User: A tryptophan on a β-strand stands out at this site on the single-stranded DNA-binding protein of Pseudomonadota. How does this 75-residue minibinder meet it?

Target: MLNEATFETFGPVRKVESGENGRKWLRLTIPVDRGYMDGDTKVERTTWFEAVCFRPKLIEVIERLNVKDRRVRIRGDIIVGTREFEGRQIRETTFEIDRLDLLDPKPRD

Starting binder: QNFSEREIRFFIMMFRRMADDGDMDLKELKSLIKNVKNLIKVAEKKGDKEDVRYLKSILKKLEKRYDKLKKEEEQ

Predicted complex (target, then binder):
Amino acid sequence: MLNEATFETFGPVRKVESGENGRKWLRLTIPVDRGYMDGDTKVERTTWFEAVCFRPKLIEVIERLNVKDRRVRIRGDIIVGTREFEGRQIRETTFEIDRLDLLDPKPRD
Amino acid sequence: QNFSEREIRFFIMMFRRMADDGDMDLKELKSLIKNVKNLIKVAEKKGDKEDVRYLKSILKKLEKRYDKLKKEEEQ
């Protein structure tokens, strides 16, 4: 366990983005269903959870797994960074992935 | 394709995060500087003056590190 706050979530991956802007990065977007019933009416609410990986070897693994539209579990660190701008501190929260597991691995075709 | 406001927010955070990496080499710094400059142009086109100022502060920090590291390699 890391010496910082951690997160773990799961769901289908709906977006995979990657690039190399200085260093390699990969971002995953996973919808978390927060819908509820208000009487007979379904109120749909989706939290689009975004997490980023900066670890090159893990990025290679994730790309090889071809995770788009597949269910995964991701784990990692909640990083609360502080940026200083014009004499003010602004807090930014980032979810950095250190582990990904496929929940329904496909041993077939 | 076109940068949405959400994408601009992500890239600003990412560039700041990478700018905090103390172990970047010259190749990585040069690439990051190029991409920060490109995002500044995008922010200028959108007229987002606060983003432009912040990105320029990141750029200045990166260029200072690049120059320092390049000077060290010449020794």

Reply: That is target W25, covered by F10, F11, M14 and M18 of the binder's first helix. The binder's following loop and second helix meet the target loop from N21 to R23, while its third helix reaches target F85 and E86. All structures and outcomes here are computed; none comes from a measurement.

User: The first step is R6K, in the binder's first helix, where the arginine forms a salt bridge with target E50. What happens?

Reply: The mutation is predicted to be harmless but brings no gain, so the parent sequence, the best design so far, stays unchanged. Lysine keeps the salt bridge, suggesting that either positive side chain can serve.

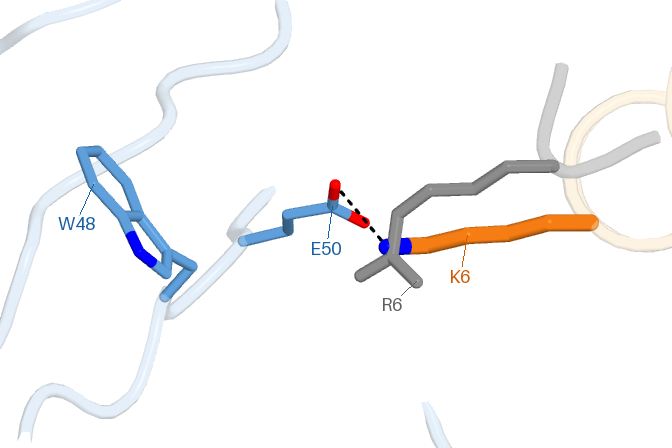
Binder R6K near target W48 and E50, with the old side chain gray, the new one orange and target residues blue. Only one of the repeated predictions is pictured each time, with dashes for its possible hydrogen bonds; the description keeps to bonds found in a majority of the models.

User: What about N35S, in the second helix? The asparagine lies against target N21 and hydrogen-bonds to it.

Reply: It is favored by the calculation and joins the parent sequence. Serine preserves both interactions, while binder M13 gains contact with target E92, and binder M18 with target N21. A shorter polar side chain may let the helices settle closer without sacrificing the hydrogen bond.

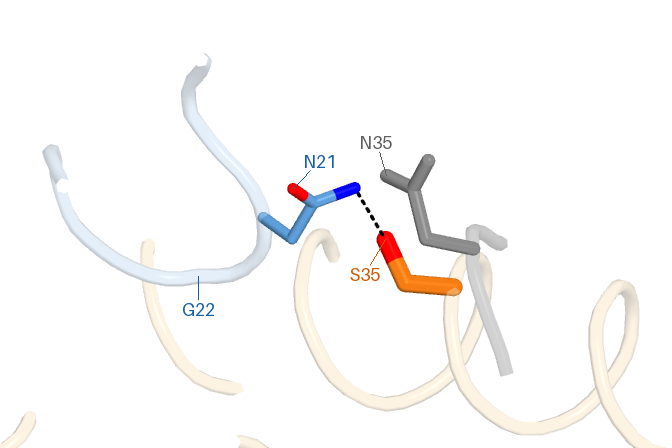
Binder N35S beside target N21 and G22.

User: Binder L32, on the same helix, only grazes target N21 and G22. How does L32T fare?

Reply: Predicted affinity is much lower, so leucine stays. Threonine grazes the same residues, but binder M18 loses target N21 and W25, and binder M13 loses target E92. Leucine probably supports the packing that positions the first helix, a job poorly suited to a smaller, more polar residue.

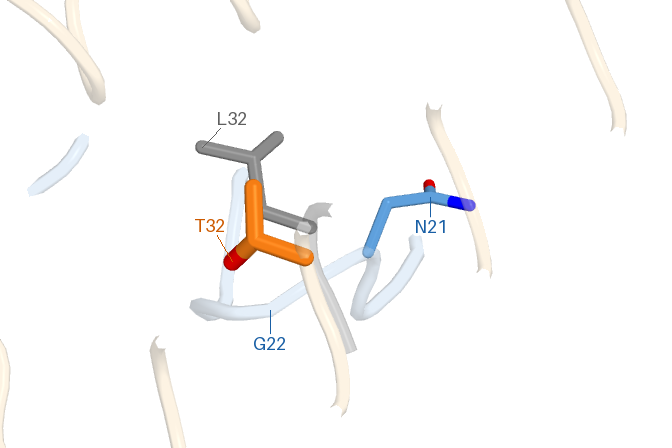
Binder L32T beside target N21 and G22.

User: In the first helix, binder R17 rests against target F54 and E96, forming a salt bridge with the latter. What does R17N do?

Reply: It is strongly disfavored by the calculation and is dropped. No reliable bound arrangement emerges, so there are no new contacts to interpret. Plausibly, a short, neutral asparagine cannot replace arginine's reach and charge.

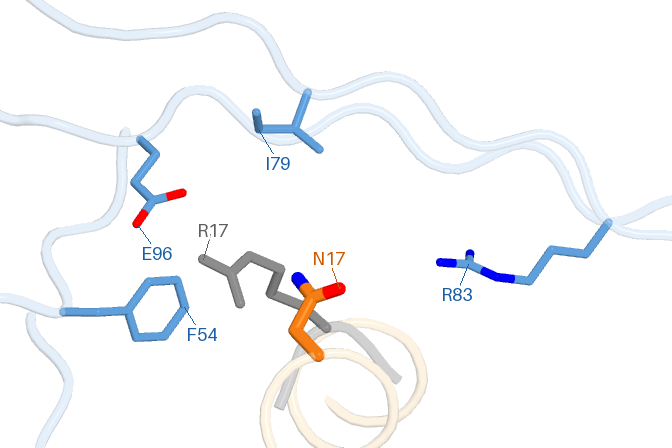
Binder R17N with target F54, I79, R83 and E96.

User: The binder's own E50, in its third helix, makes a salt bridge with target R88. And if it becomes E50D?

Reply: Predicted affinity is about the same, and the parent sequence keeps glutamate. Aspartate gives up the bridge and sits near the like-charged target E86. That sounds costly, so the contacts do not readily explain the result; this ion pair may contribute little.

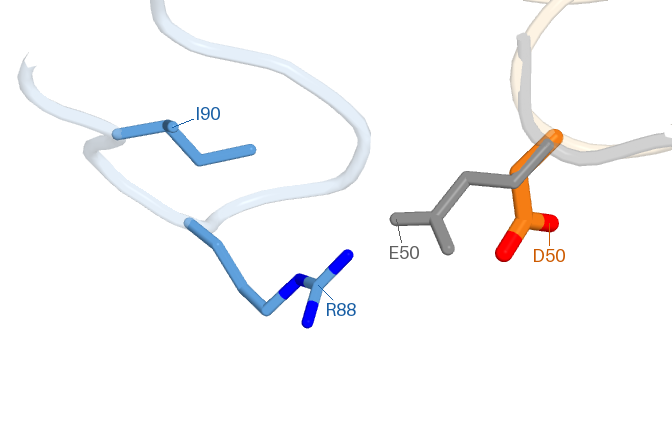
Binder E50D with target R88 and I90.

User: Next is S31G, in the second helix. The serine hydrogen-bonds to the backbone of target G22.

Reply: This mutation is predicted to stabilize the complex and is carried forward with N35S. Glycine loses the hydrogen bond and only brushes target N21 and G22, so no added contact accounts for the gain. Perhaps room beside this target loop is worth more than the bond.

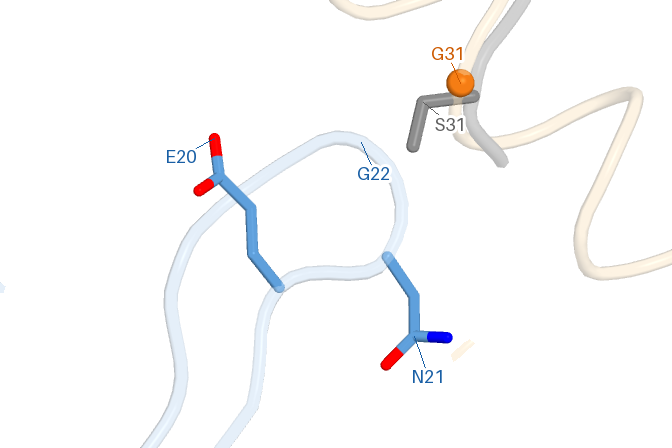
Binder S31G near target E20, N21 and G22.

User: Binder M14 nestles against target N21, W25 and F54. What comes of M14V?

Reply: It is computed to be favorable, making the parent sequence M14V+S31G+N35S. Valine lets go of target N21 but keeps W25 and F54, and binder M13 now reaches target F54 too. A compact hydrophobic side chain may fit these aromatic rings while leaving space for its neighbor.

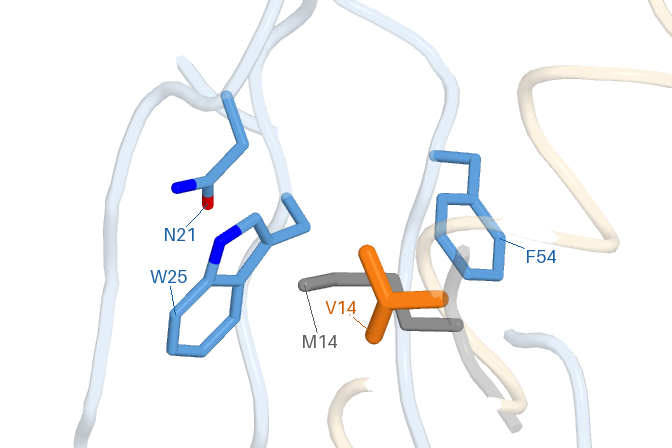
Binder M14V among target N21, W25 and F54.

User: On this parent sequence, binder L32 still just skims target N21 and G22. What does L32T do here?

Reply: Again it is predicted to be very harmful and is discarded. Threonine's own contacts remain slight, but binder V14 and M18 both lose target W25, and M18 also loses target F54. This strengthens the inference that leucine holds other interface residues in place.

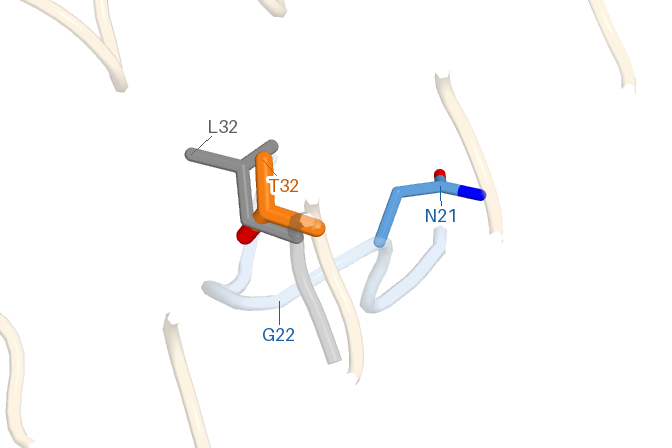
Binder L32T with target N21 and G22.

User: And E50D on this background, where binder E50 still pairs with target R88?

Reply: The calculation is again indifferent, so glutamate remains. Aspartate loses the pairing, leans on target F85 and lies near the negative target E86. These changes may offset each other, or each may matter little.

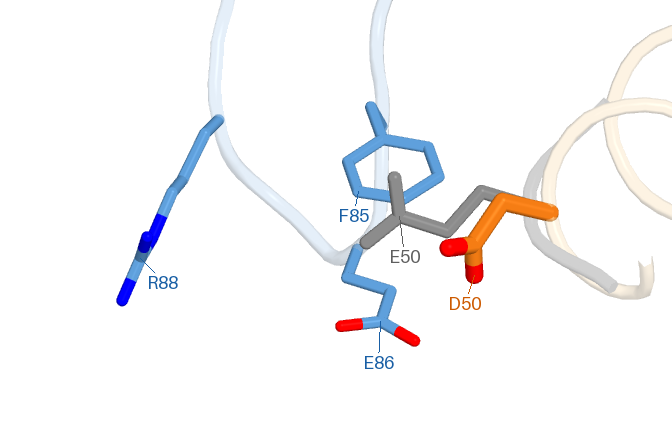
Binder E50D near target F85, E86 and R88.

User: What about K46R? This lysine in the binder's second helix has no lasting contact with the target.

Reply: It is computed to be neutral and is not adopted. Arginine finds no steady partner either, as might be expected when charge is conserved away from the interface.

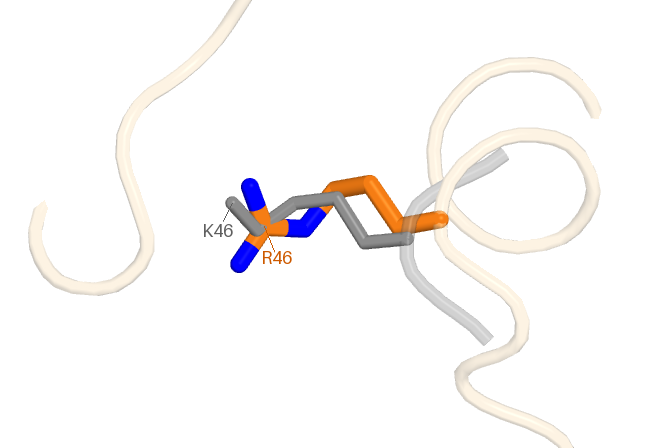
Binder K46R, with no target residue near enough to draw.

User: Binder M24, in the loop after the first helix, lies against target R23. How does M24F turn out?

Reply: Predicted affinity is lower, and methionine is retained. Phenylalanine still touches target R23, so the contacts leave the decline unexplained. A rigid ring may fit this loop less comfortably than a flexible chain.

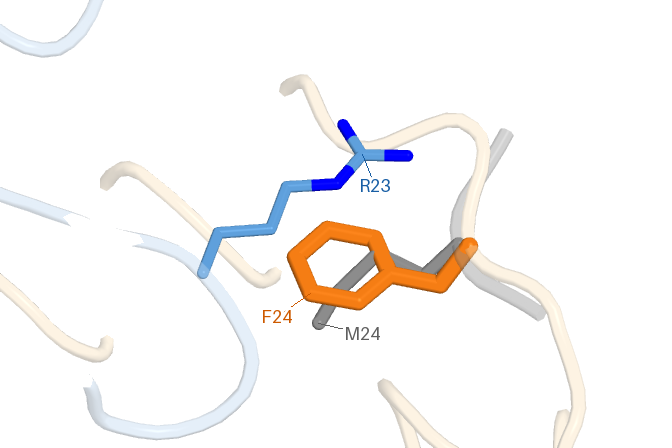
Binder M24F beside target R23.

User: The next step is L32Y, putting an aromatic ring where leucine lightly touches target N21 and G22.

Reply: It is computed to be highly unfavorable and is set aside. The variant cannot be placed on the target with confidence. Tyrosine may be too bulky for the space that leucine fills.

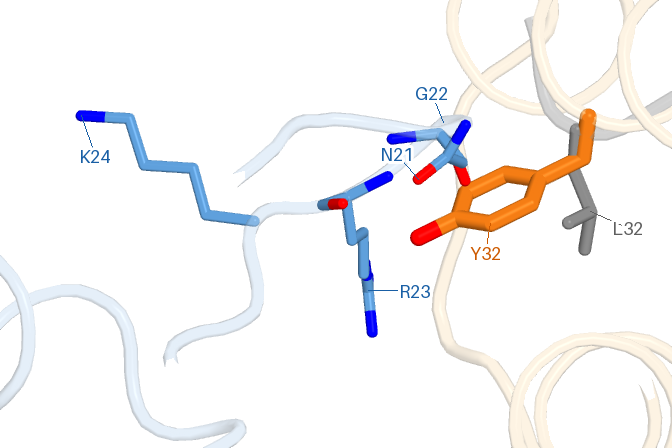
Binder L32Y laid onto the earlier design's pose, with target N21, G22, R23 and K24.

User: Binder M18 contacts target R23, W25 and F54. What is the effect of M18W?

Reply: It is predicted to destabilize the complex greatly, so methionine stays. The new tryptophan touches target R23 and F54 but not W25. Binder V14 also loses target W25, and binder M24 loses target R23. The large ring probably wedges apart surfaces that methionine lets meet.

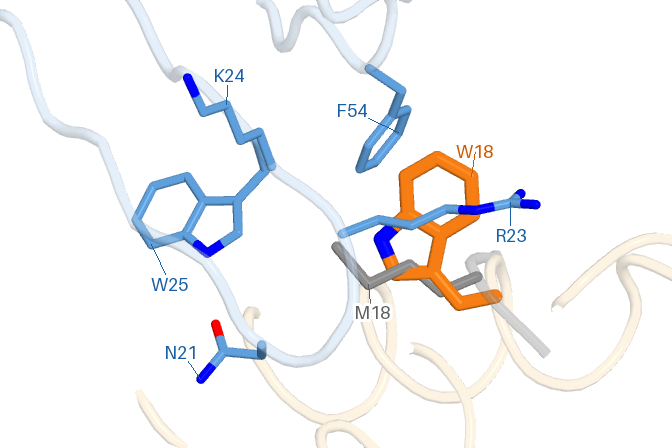
Binder M18W among target N21, R23, K24, W25 and F54.

User: How about R17F? The binder's arginine lies along target F54 and E96 and pairs with the glutamate's charge.

Reply: The calculation strongly disfavors it, and the parent sequence is unchanged. Phenylalanine touches both residues but cannot form the salt bridge. Binder M18 also loses target F54, and binder D23 loses its bridge to target R23. Packing alone seems insufficient here.

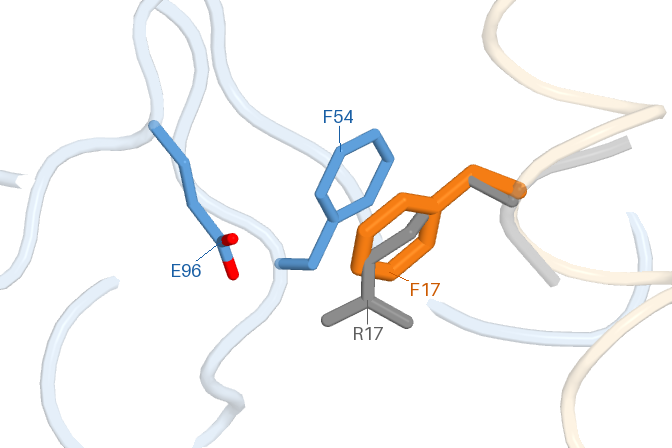
Binder R17F with target F54 and E96.

User: L32E places a charge where binder L32 makes glancing contact with target N21 and G22. What follows?

Reply: Predicted affinity is far lower, and the mutation is dropped. Glutamate actually engages the target more, with packing and a backbone hydrogen bond at N21 and a hydrogen bond to the backbone of R23. However, binder M18 loses target W25, and binder M24 loses target R23. The new bonds apparently cannot replace leucine's hydrophobic support.

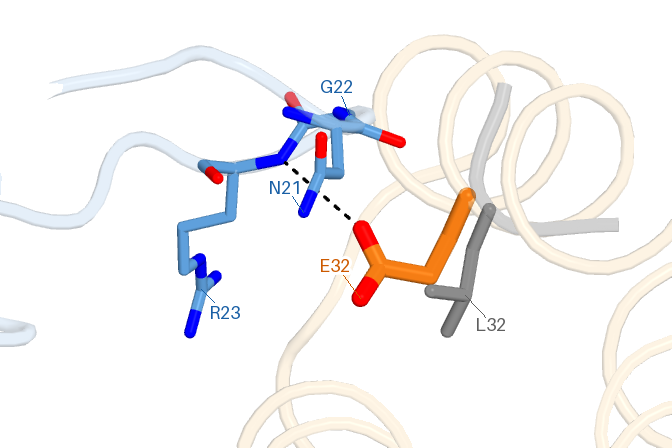
Binder L32E near target N21, G22 and R23.

User: And L32W, replacing that same leucine at the fringe of target N21 and G22?

Reply: This is predicted to be very harmful too, so leucine remains. No trustworthy bound structure results. With smaller, charged and aromatic replacements all disfavored, the position probably needs leucine's size and shape as well as its hydrophobicity.

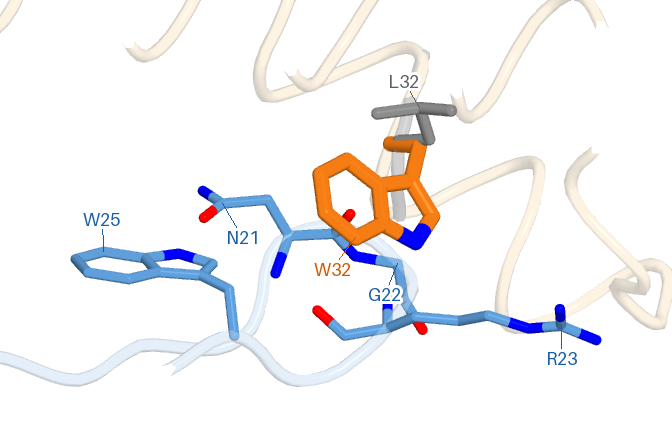
Binder L32W overlaid on the earlier design's pose, with target N21, G22, R23 and W25.

User: Binder E28, in the second helix, sits against target G22 and R23 and forms a salt bridge with the arginine. What does E28T give?

Reply: It is computed to be strongly unfavorable and is not kept. Threonine touches both residues but lacks the bridge. Target R23 also loses its bridge to binder D23 and its contact with binder M24, suggesting that glutamate holds the arginine in place for those partners.

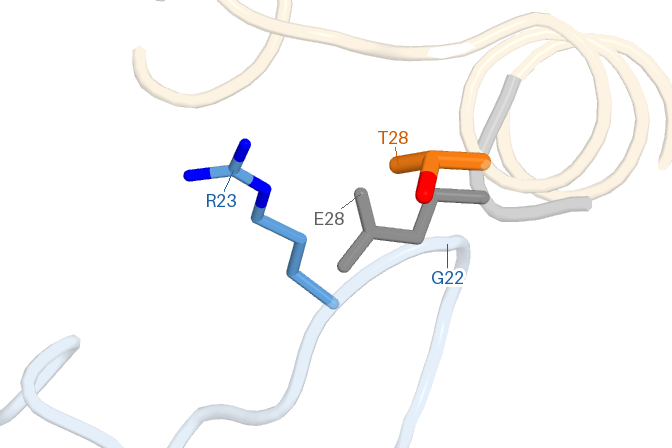
Binder E28T beside target G22 and R23.

User: Binder R16, in the first helix, has a salt bridge to target E92. What happens with R16K?

Reply: It is predicted to be harmless, though without benefit, so arginine stays. Lysine makes no persistent target contact, which suggests that this bridge is dispensable.

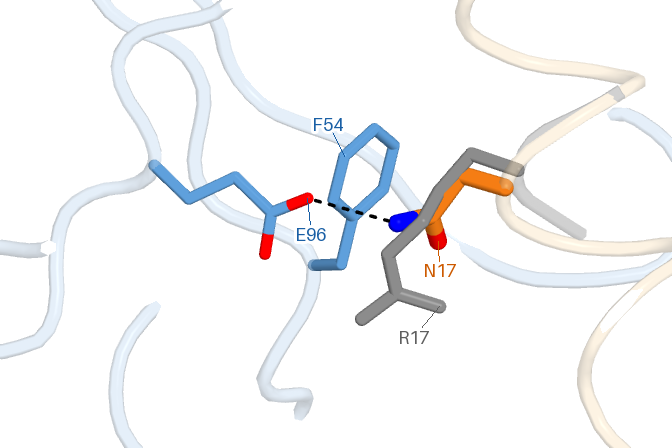
Binder R17N with target F54 and E96.

User: Does that mutation, R16K, come directly after E28T?

Reply: No, a repeat of R17N comes between them, on the same parent sequence, where binder R17 touches target F54 and forms a salt bridge with target E96. Predicted affinity is again much lower, and it is dropped. Asparagine touches target F54 and hydrogen-bonds to E96, while binder M18 loses target F54. A neutral hydrogen bond seems a poor substitute for this ion pair, whereas R16K gives up its bridge at no clear predicted cost.

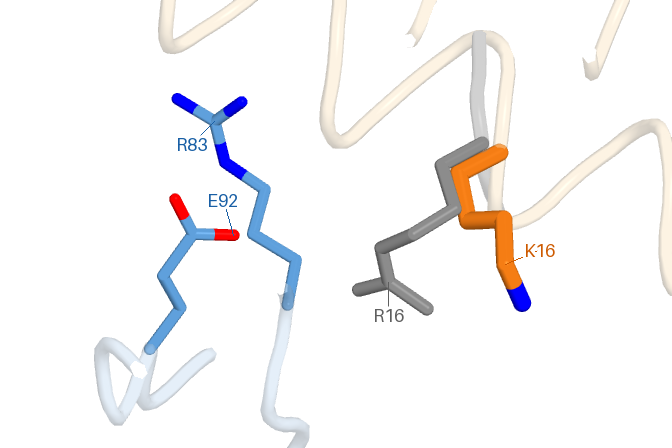
Binder R16K near target R83 and E92.

User: Which design is best overall, and what does this target want?

Reply: The best is M14V+S31G+N35S, with a predicted affinity far higher than the starting binder's.

Final binder: QNFSEREIRFFIMVFRRMADDGDMDLKELKGLIKSVKNLIKVAEKKGDKEDVRYLKSILKKLEKRYDKLKKEEEQ

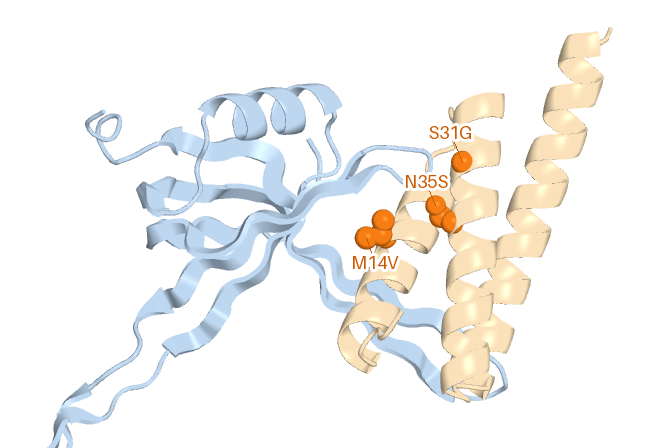
The whole final complex, with the target pale blue, the binder pale orange and side chains that differ from the start as orange spheres.

The predictions favor a close hydrophobic fit over target W25 and F54, with compact valine at binder position 14 and flexible methionine at 18. Binder F10, F11 and M13 complete that surface, though no step tests them. They also favor arginine at binder position 17 for target E96, and glutamate at 28, alongside binder D21 and D23, for target R23. Beside target N21 and G22, they prefer small residues, glycine at binder position 31 and serine at 35, with leucine at 32 as a likely structural support.

Conservative swaps at binder positions 6, 16, 46 and 50 are computed to matter little. What the predictions argue against is aromatic bulk at binder positions 18 and 24, removing the charge at 17 or 28, and replacing L32, however little of the target it touches.